# Reading the interface between a minibinder and a TRAM domain-containing protein

Our starting design is a 92-residue minibinder that lays several strands and its second helix against the target, a TRAM domain-containing protein.

Target sequence: MVGELGRVTGTVGPGLVGEVIVRVRGGAEAFLAYPAEPGERIERGTVVMVTEYQPPRTVYVTSVYA

Starting design: QSIAIKVRTINEAAGGYLAARLNADGTLSMKAGDPEDADLSADEMLAQPGSMSMTLRDAVVELEQVLARTNFSPADRAKIEALIEEARRRLQ

The predicted pose of the binder on its target:
């Protein structure tokens, strides 16, 4: 899970409940998402990398391409 | 019977939304939303592509984590807590 790429489908940021779709075994799955770096805001459509996984359905993410 | 809620996060900027529906089949669906989803109902948000579905056992864990990590109005917090309680009741 950590190190996988995903795409933001609900804005990720401080105080928000965000959402990403991540490619996993059996296809793409949605996860609740929070920023890996405090204060980071990542808009819908941005490619991210999973930096931490909080089972069962939450990830922490950071943008990949600045 | 299904039970759906829509709640709004509180922060310094425009808040986001979370929709959740406890489904009759023993699962719970969720969808996170942006401020532009303000006019959508919970069911409309959940109908969007990419909504997630999970077991009630997993849903309780996720909703408790949402409450721990995110701020809501007292009314919206109560909606989430009520959904958690109903999910626990169905798990018995």
């Amino acid at each position: 899970m950590v190190g996988e790429l995903g795409r933001v489908t609900g804005t990720v940021g401080p105080g928000l409940v965000g959402e990403v779709i991540v490619r996993v075994r059996g296809g793409a799955e949605a996860f609740l998402a929070y920023p890996a770096e405090p204060g980071e805001r990542i808009e819908r459509g941005t490619v991210v990398m999973v930096t931490e996984y909080q089972p069962p359905r939450t990830v922490y993410v950071t943008s990949v391409y600045a | 019977q299904s039970i759906a809620i829509k709640v709004r996060t509180i922060n310094e900027a425009a808040g986001g939304y979370l929709a959740a529906r406890l489904n009759a089949d023993g699962t719970l669906s969720m969808k996170a939303g942006d401020p532009e989803d303000a006019d959508l109902s919970a069911d409309e948000m959940l109908a969007q592509p990419g909504s997630m579905s999970m077991t009630l056992r997993d849903a309780v864990v996720e909703l408790e984590q949402v409450l721990a990590r995110t701020n809501f109005s007292p009314a919206d917090r109560a909606k989430i807590e009520a959904l958690i309680e109903e999910a626990r009741r169905r798990l018995q």

The structures here are predicted, and each verdict on binding is computed from them rather than measured.

On the binder's third strand, K31 forms a salt bridge with target E19, while A32 makes a backbone hydrogen bond to it. In the loop beyond, binder D34 meets target T11 and R44. The fourth strand rests M52 on target E19, A30, F31 and L32. Helix 2 of the binder runs past target P56, R57, T58 and Y34, and binder T70, just after it, touches target V17.

## The binder's strands, loops and second helix

Do N11I and M52V together leave binding intact?

Prediction: No, they impair it. Binder I11 settles against target G15 and L16, where the asparagine only grazed that loop. On strand 4, the shorter V52 gives up target L32 and touches R57, and binder S53 loses its backbone hydrogen bond to R57. Methionine's reach may matter, but this mutant cannot separate the substitutions, and neither is kept.

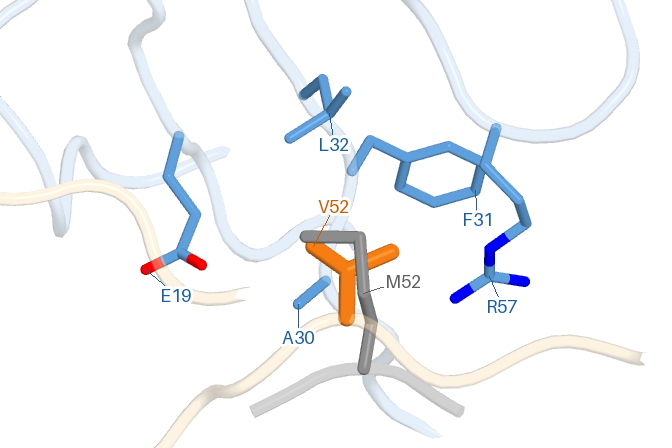
M52V, with the old side chain in gray, the new one in orange, and target E19, A30, F31, L32 and R57 in blue. Throughout, dashed lines are the polar contacts of just the one model drawn; the text counts only contacts that most of the models share.

Good or bad for binding: A13K?

Prediction: Neither good nor bad. This binder loop position has no lasting contact with the target as alanine or lysine, so the added charge presumably finds no partner. A13 stays.

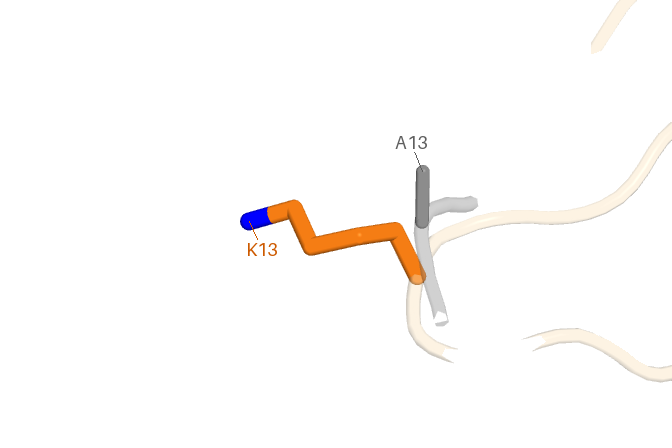
A13K, with no target residue near enough to be drawn.

Does Q65V favor binding or disfavor it?

Prediction: It disfavors it. On helix 2, binder Q65 hydrogen-bonds to target Q54. Valine's side chain cannot do that and leans on target Y34, while the backbone bond from binder A32 to target E19 also goes. The nonpolar contact seems a poor exchange, and Q65 stays.

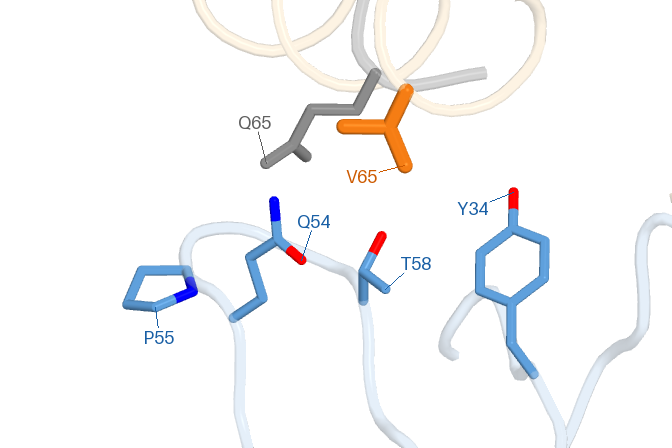
Q65V beside target Y34, Q54, P55 and T58.

Is binding left intact by E62W?

Prediction: No, it is severely impaired. Binder E62, on helix 2, lies against target P56 and R57 and hydrogen-bonds to T58 and the R57 backbone. With tryptophan, the binder cannot be placed reliably on the target, leaving no new contacts to interpret. A bulky ring plausibly fits this polar site badly, and it is dropped.

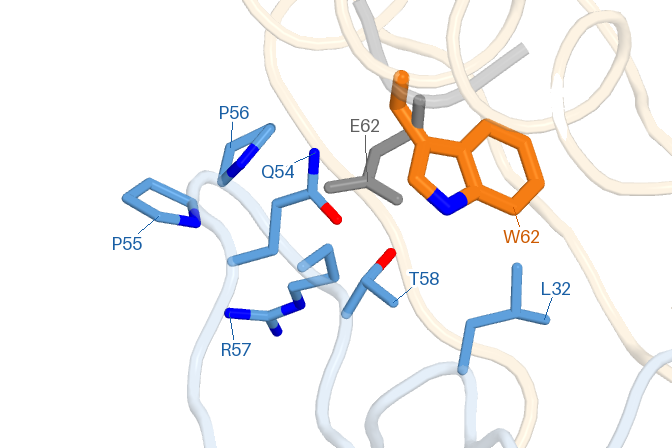
E62W with target L32, P56, R57 and T58.

Is T9F good or bad for binding?

Prediction: Very bad. On strand 1, binder T9 touches target L16 and hydrogen-bonds to the G15 backbone. Phenylalanine contacts target L16 and V17 but has no hydroxyl for that bond, and binder A32 comes away from target G18 and E19. The ring may be shifting the neighboring strands, and T9 stays.

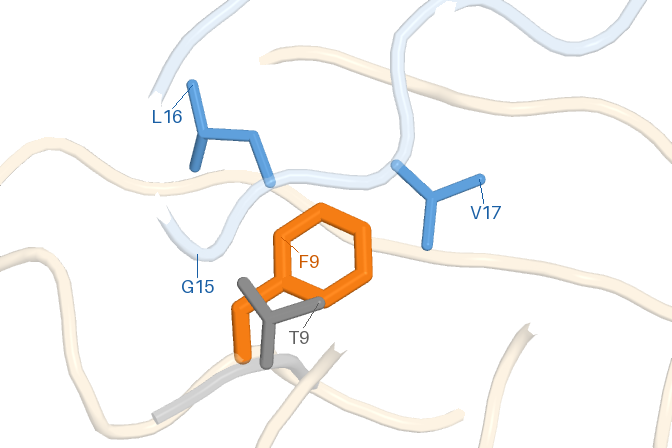
T9F next to target G15, L16 and V17.

## The target loops around L16 and R57

Is binding favored or disfavored by G16W?

Prediction: Disfavored. Binder G16, on strand 2, only brushes target L16, whereas tryptophan reaches T11, L16 and R41. Meanwhile binder A32 loses target V17 and G18, and binder T9 loses its hydrogen bond. The added bulk appears to make contacts at the expense of existing ones, and it is not carried forward.

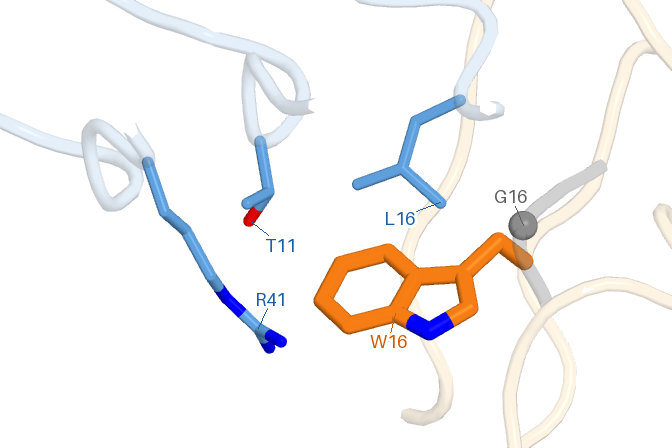
G16W among target T11, L16 and R41.

Does E62F leave binding intact?

Prediction: No, it impairs it greatly. The ring still lies against target P56 and R57 and adds L32, but the hydrogen bonds to T58 and the R57 backbone vanish. Binder A32 also loses its hold on target E19. Filling this space is apparently not enough, and E62 remains.

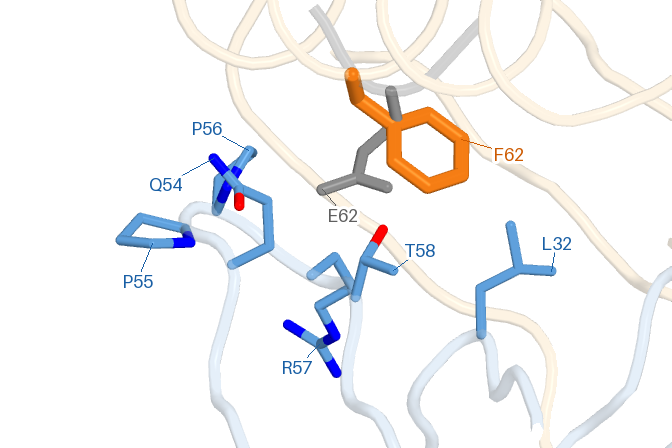
E62F facing target L32, P56, R57 and T58.

Good or bad for binding: E62Q?

Prediction: Neither. Glutamine preserves glutamate's contacts, including the hydrogen bonds to target T58 and the R57 backbone. Binder A32 loses target E19 here too, so that loss alone is unlikely to explain the phenylalanine result. Together, the mutants at 62 suggest that shape and hydrogen bonding matter more than charge. With no gain, E62 stays.

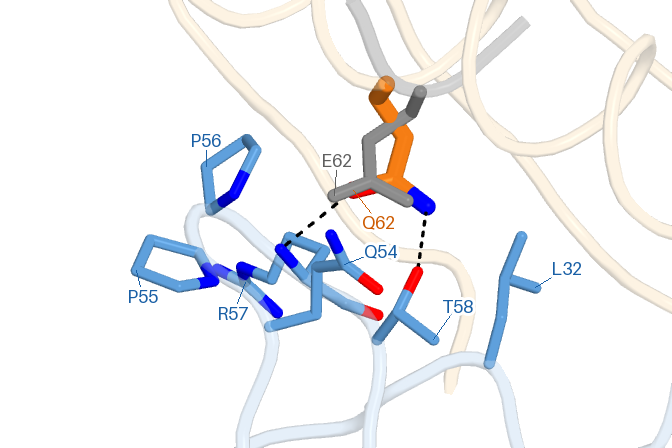
E62Q alongside target L32, P56, R57 and T58.

## Strand 3, its loop and the end of helix 2

Does D34S favor binding or disfavor it?

Prediction: It favors it. In the loop after strand 3, binder D34 hydrogen-bonds to the side chain and backbone of target T11 and forms a salt bridge with R44. Serine keeps the T11 bonds without the bridge, and binder M30 gains contact with target L32. Perhaps a small neutral group makes these bonds at a lower cost in shedding water. D34S joins the best design so far.

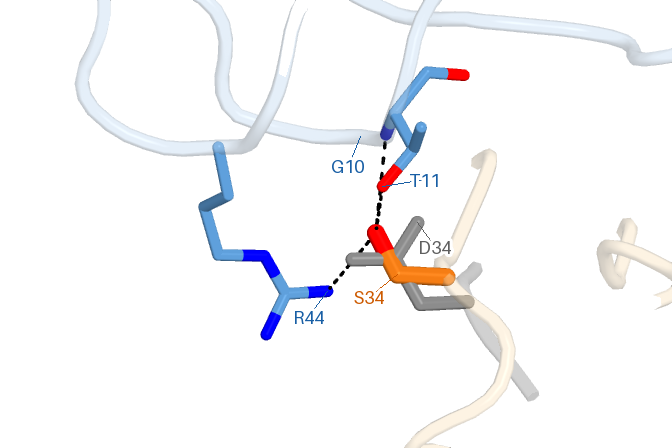
D34S near target G10, T11 and R44.

Do T9Q and Q65R leave binding intact?

Prediction: Yes, essentially untouched. In the best design so far, both binder positions are only loosely engaged. Q9 now lies against target L16 and V17 and bonds to the V17 backbone, while R65 bonds to the backbone of target Q54 and P55. The contacts do not explain why these additions bring no gain. The pair is set aside.

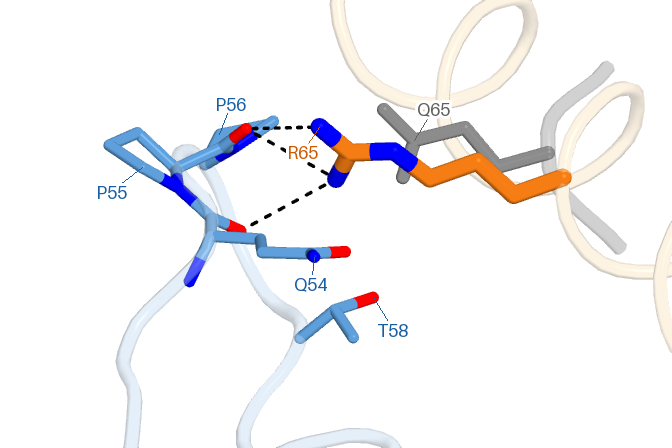
Q65R with target Q54, P55, P56 and T58.

Good or bad for binding: M30W with G33N?

Prediction: Very bad. Both sit on binder strand 3. W30 spreads from methionine's partner, target L32, onto E19, A30 and F31. N33 bonds to the backbone of target T11 and V17, which glycine only skimmed. However, binder S34 loses its bonds to T11, and binder A32 its bond to E19. Either substitution could be crowding this strand, and neither is kept.

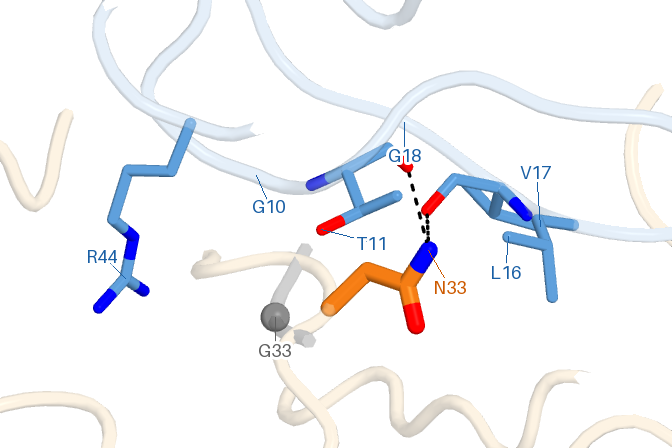
G33N amid target G10, T11, V17, G18 and R44.

Does T70W favor or disfavor binding?

Prediction: It strongly disfavors it. Binder T70, in the loop after helix 2, rests on target V17. Tryptophan adds target L32 and Y34 and a hydrogen bond to the L16 backbone, but binder A32 loses target G18 and its bond to E19. The ring may act as a wedge between the proteins. T70 stays.

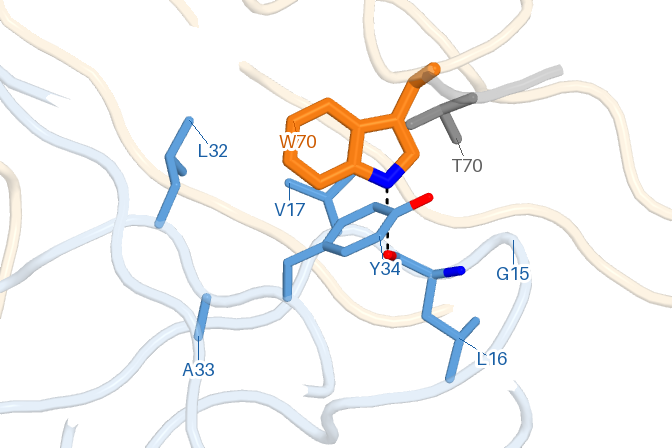
T70W against target L16, V17, L32 and Y34.

Does S34E leave binding intact?

Prediction: No, it impairs it. Glutamate keeps serine's hydrogen bonds to target T11 and also presses against T11 and R44, while binder D37 loses its salt bridge with R44. Both acids tried at 34 fare worse than serine, which suggests that the site prefers a small, uncharged partner. S34 is retained.

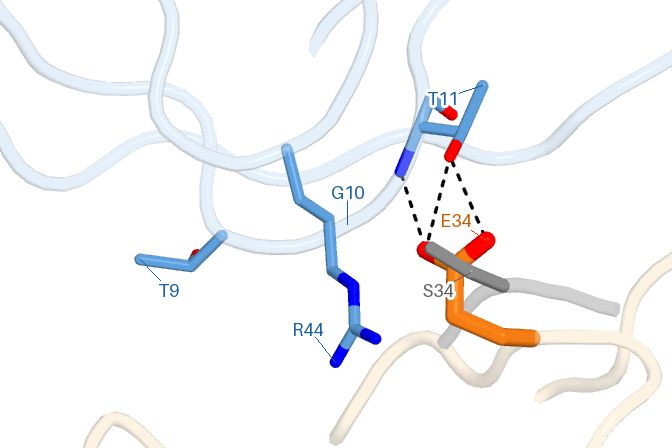
S34E beside target T9, G10, T11 and R44.

Are I10V and G33Y, together, good or bad for binding?

Prediction: Very bad. Binder loop residue 10 loses its faint contact with target G15. Y33 merely grazes target R44, whereas glycine also lay near G10, T11 and V17. These small changes hardly explain so large a drop. Both mutants that replace G33 do very poorly, hinting at limited room, though each carries another substitution. Both changes are discarded.

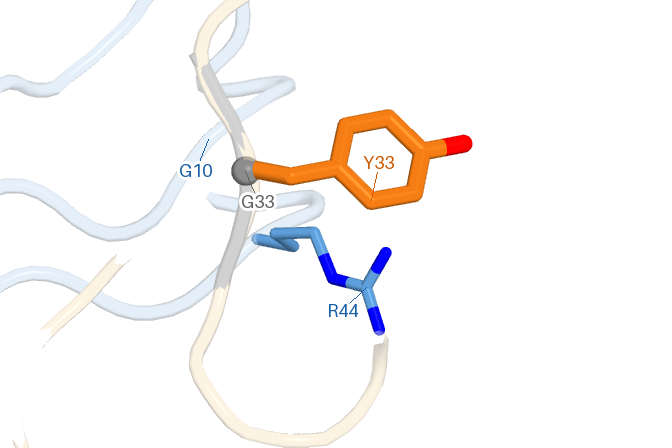
G33Y with target G10 and R44.

## The surfaces around target V17 and Q54

Does N71R favor binding or disfavor it?

Prediction: Neither, it seems. At this binder loop position, neither asparagine nor arginine holds a steady contact in this comparison. A new hydrogen bond from binder K31 to the backbone of target T9 makes no evident difference, and N71 stays.

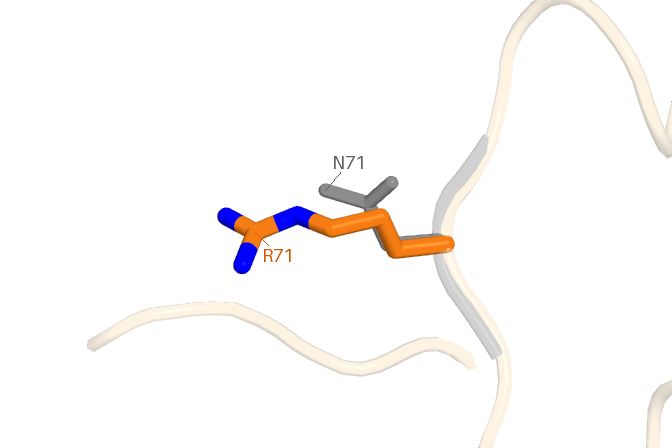
N71R, with no target residue within drawing range.

Is binding left intact by G16Q?

Prediction: No, it is badly impaired. Where glycine scarcely met target L16, glutamine lies against it and bonds to the T11 backbone. Binder S34 loses its own bond to that backbone, and binder A32 loses target G18. As with tryptophan, a side chain here seems to unsettle strand 3, so G16 is kept.

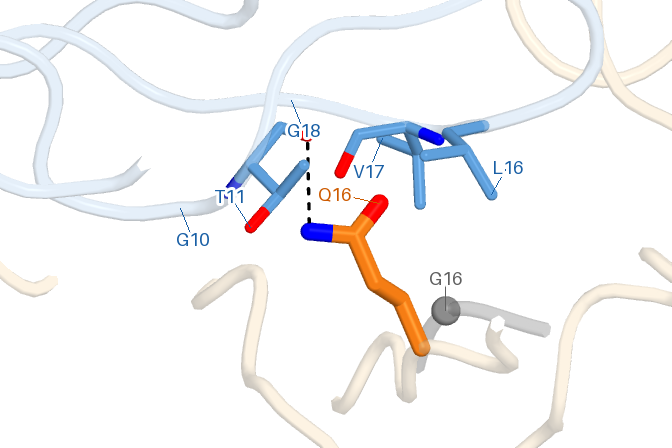
G16Q near target G10, T11, L16, V17 and G18.

Good or bad for binding: V66I?

Prediction: Good. On helix 2, binder V66 only just reaches target V17, L32 and Y34. Isoleucine, one carbon larger, sits firmly against V17 and L32, and binder E62 gains contact with L32 too. This looks like a small hydrophobic gap being filled. V66I joins D34S in the best design so far.

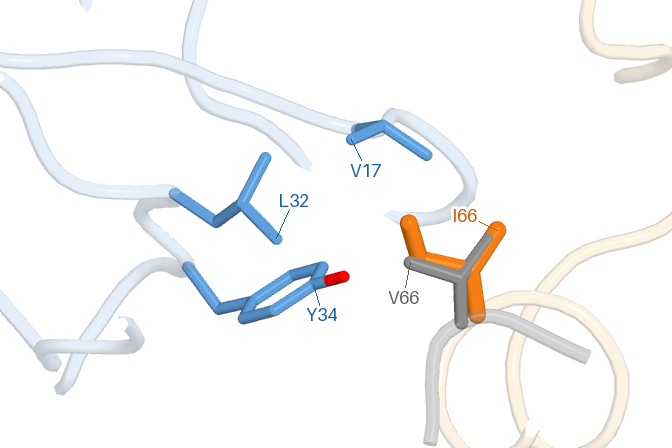
V66I facing target V17, L32 and Y34.

Do Q65R and T70A favor binding or disfavor it?

Prediction: They favor it. Binder Q65 hydrogen-bonds to target Q54, whereas the longer arginine lies along Q54 and bonds to the backbone of Q54 and P55. A70 eases away from target V17, and binder N11 gains contacts with target P14, L16 and R41. R65 made the same bonds alongside T9Q without benefit, so the gain may come from A70 or from the combination; no mutant isolates either. Both are carried forward.

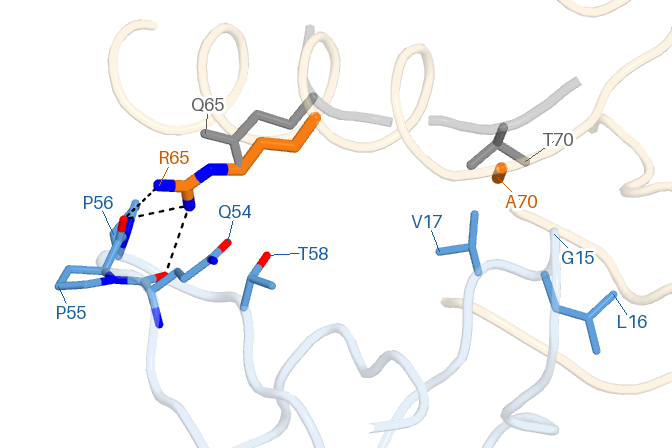
Q65R and T70A with target G15, L16, V17, Q54 and P55.

## The whole interface

The best design overall carries D34S, Q65R, V66I and T70A. It has a confidently modeled interface and is predicted to bind far better than the start.

Final design: QSIAIKVRTINEAAGGYLAARLNADGTLSMKAGSPEDADLSADEMLAQPGSMSMTLRDAVVELERILARANFSPADRAKIEALIEEARRRLQ

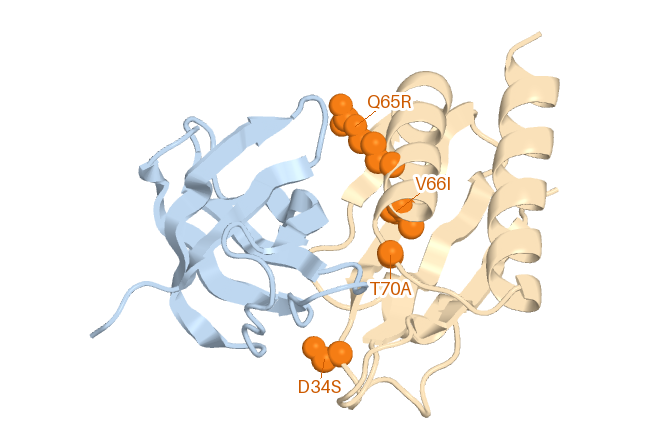
The final complex, with the target in pale blue, the binder in pale orange, and the side chains that differ from the start as orange spheres.

So what does this target want from a binder? Along helix 2, the predictions favor glutamate or glutamine at 62, hydrogen-bonding to target T58 and the R57 backbone, and isoleucine at 66, against target V17 and L32. They favor a long polar side chain at 65 over valine, with arginine doing best in the company of alanine at 70.

Across the strands, the favored design keeps binder K31 paired with target E19, A32 close to target V17 and G18, M52 across the patch at target L32, and the S53 backbone bonded to target R57, although none of these was changed alone. At binder 34, the predictions prefer serine to either acid as the partner for target T11.

They disfavor aromatic rings at binder 9, 62 and 70, and larger residues in place of G16 and, less certainly, G33. Many of those mutants gain local contacts while loosening strand 3. The predictions favor modest changes that improve the fit and leave that strand seated against the target.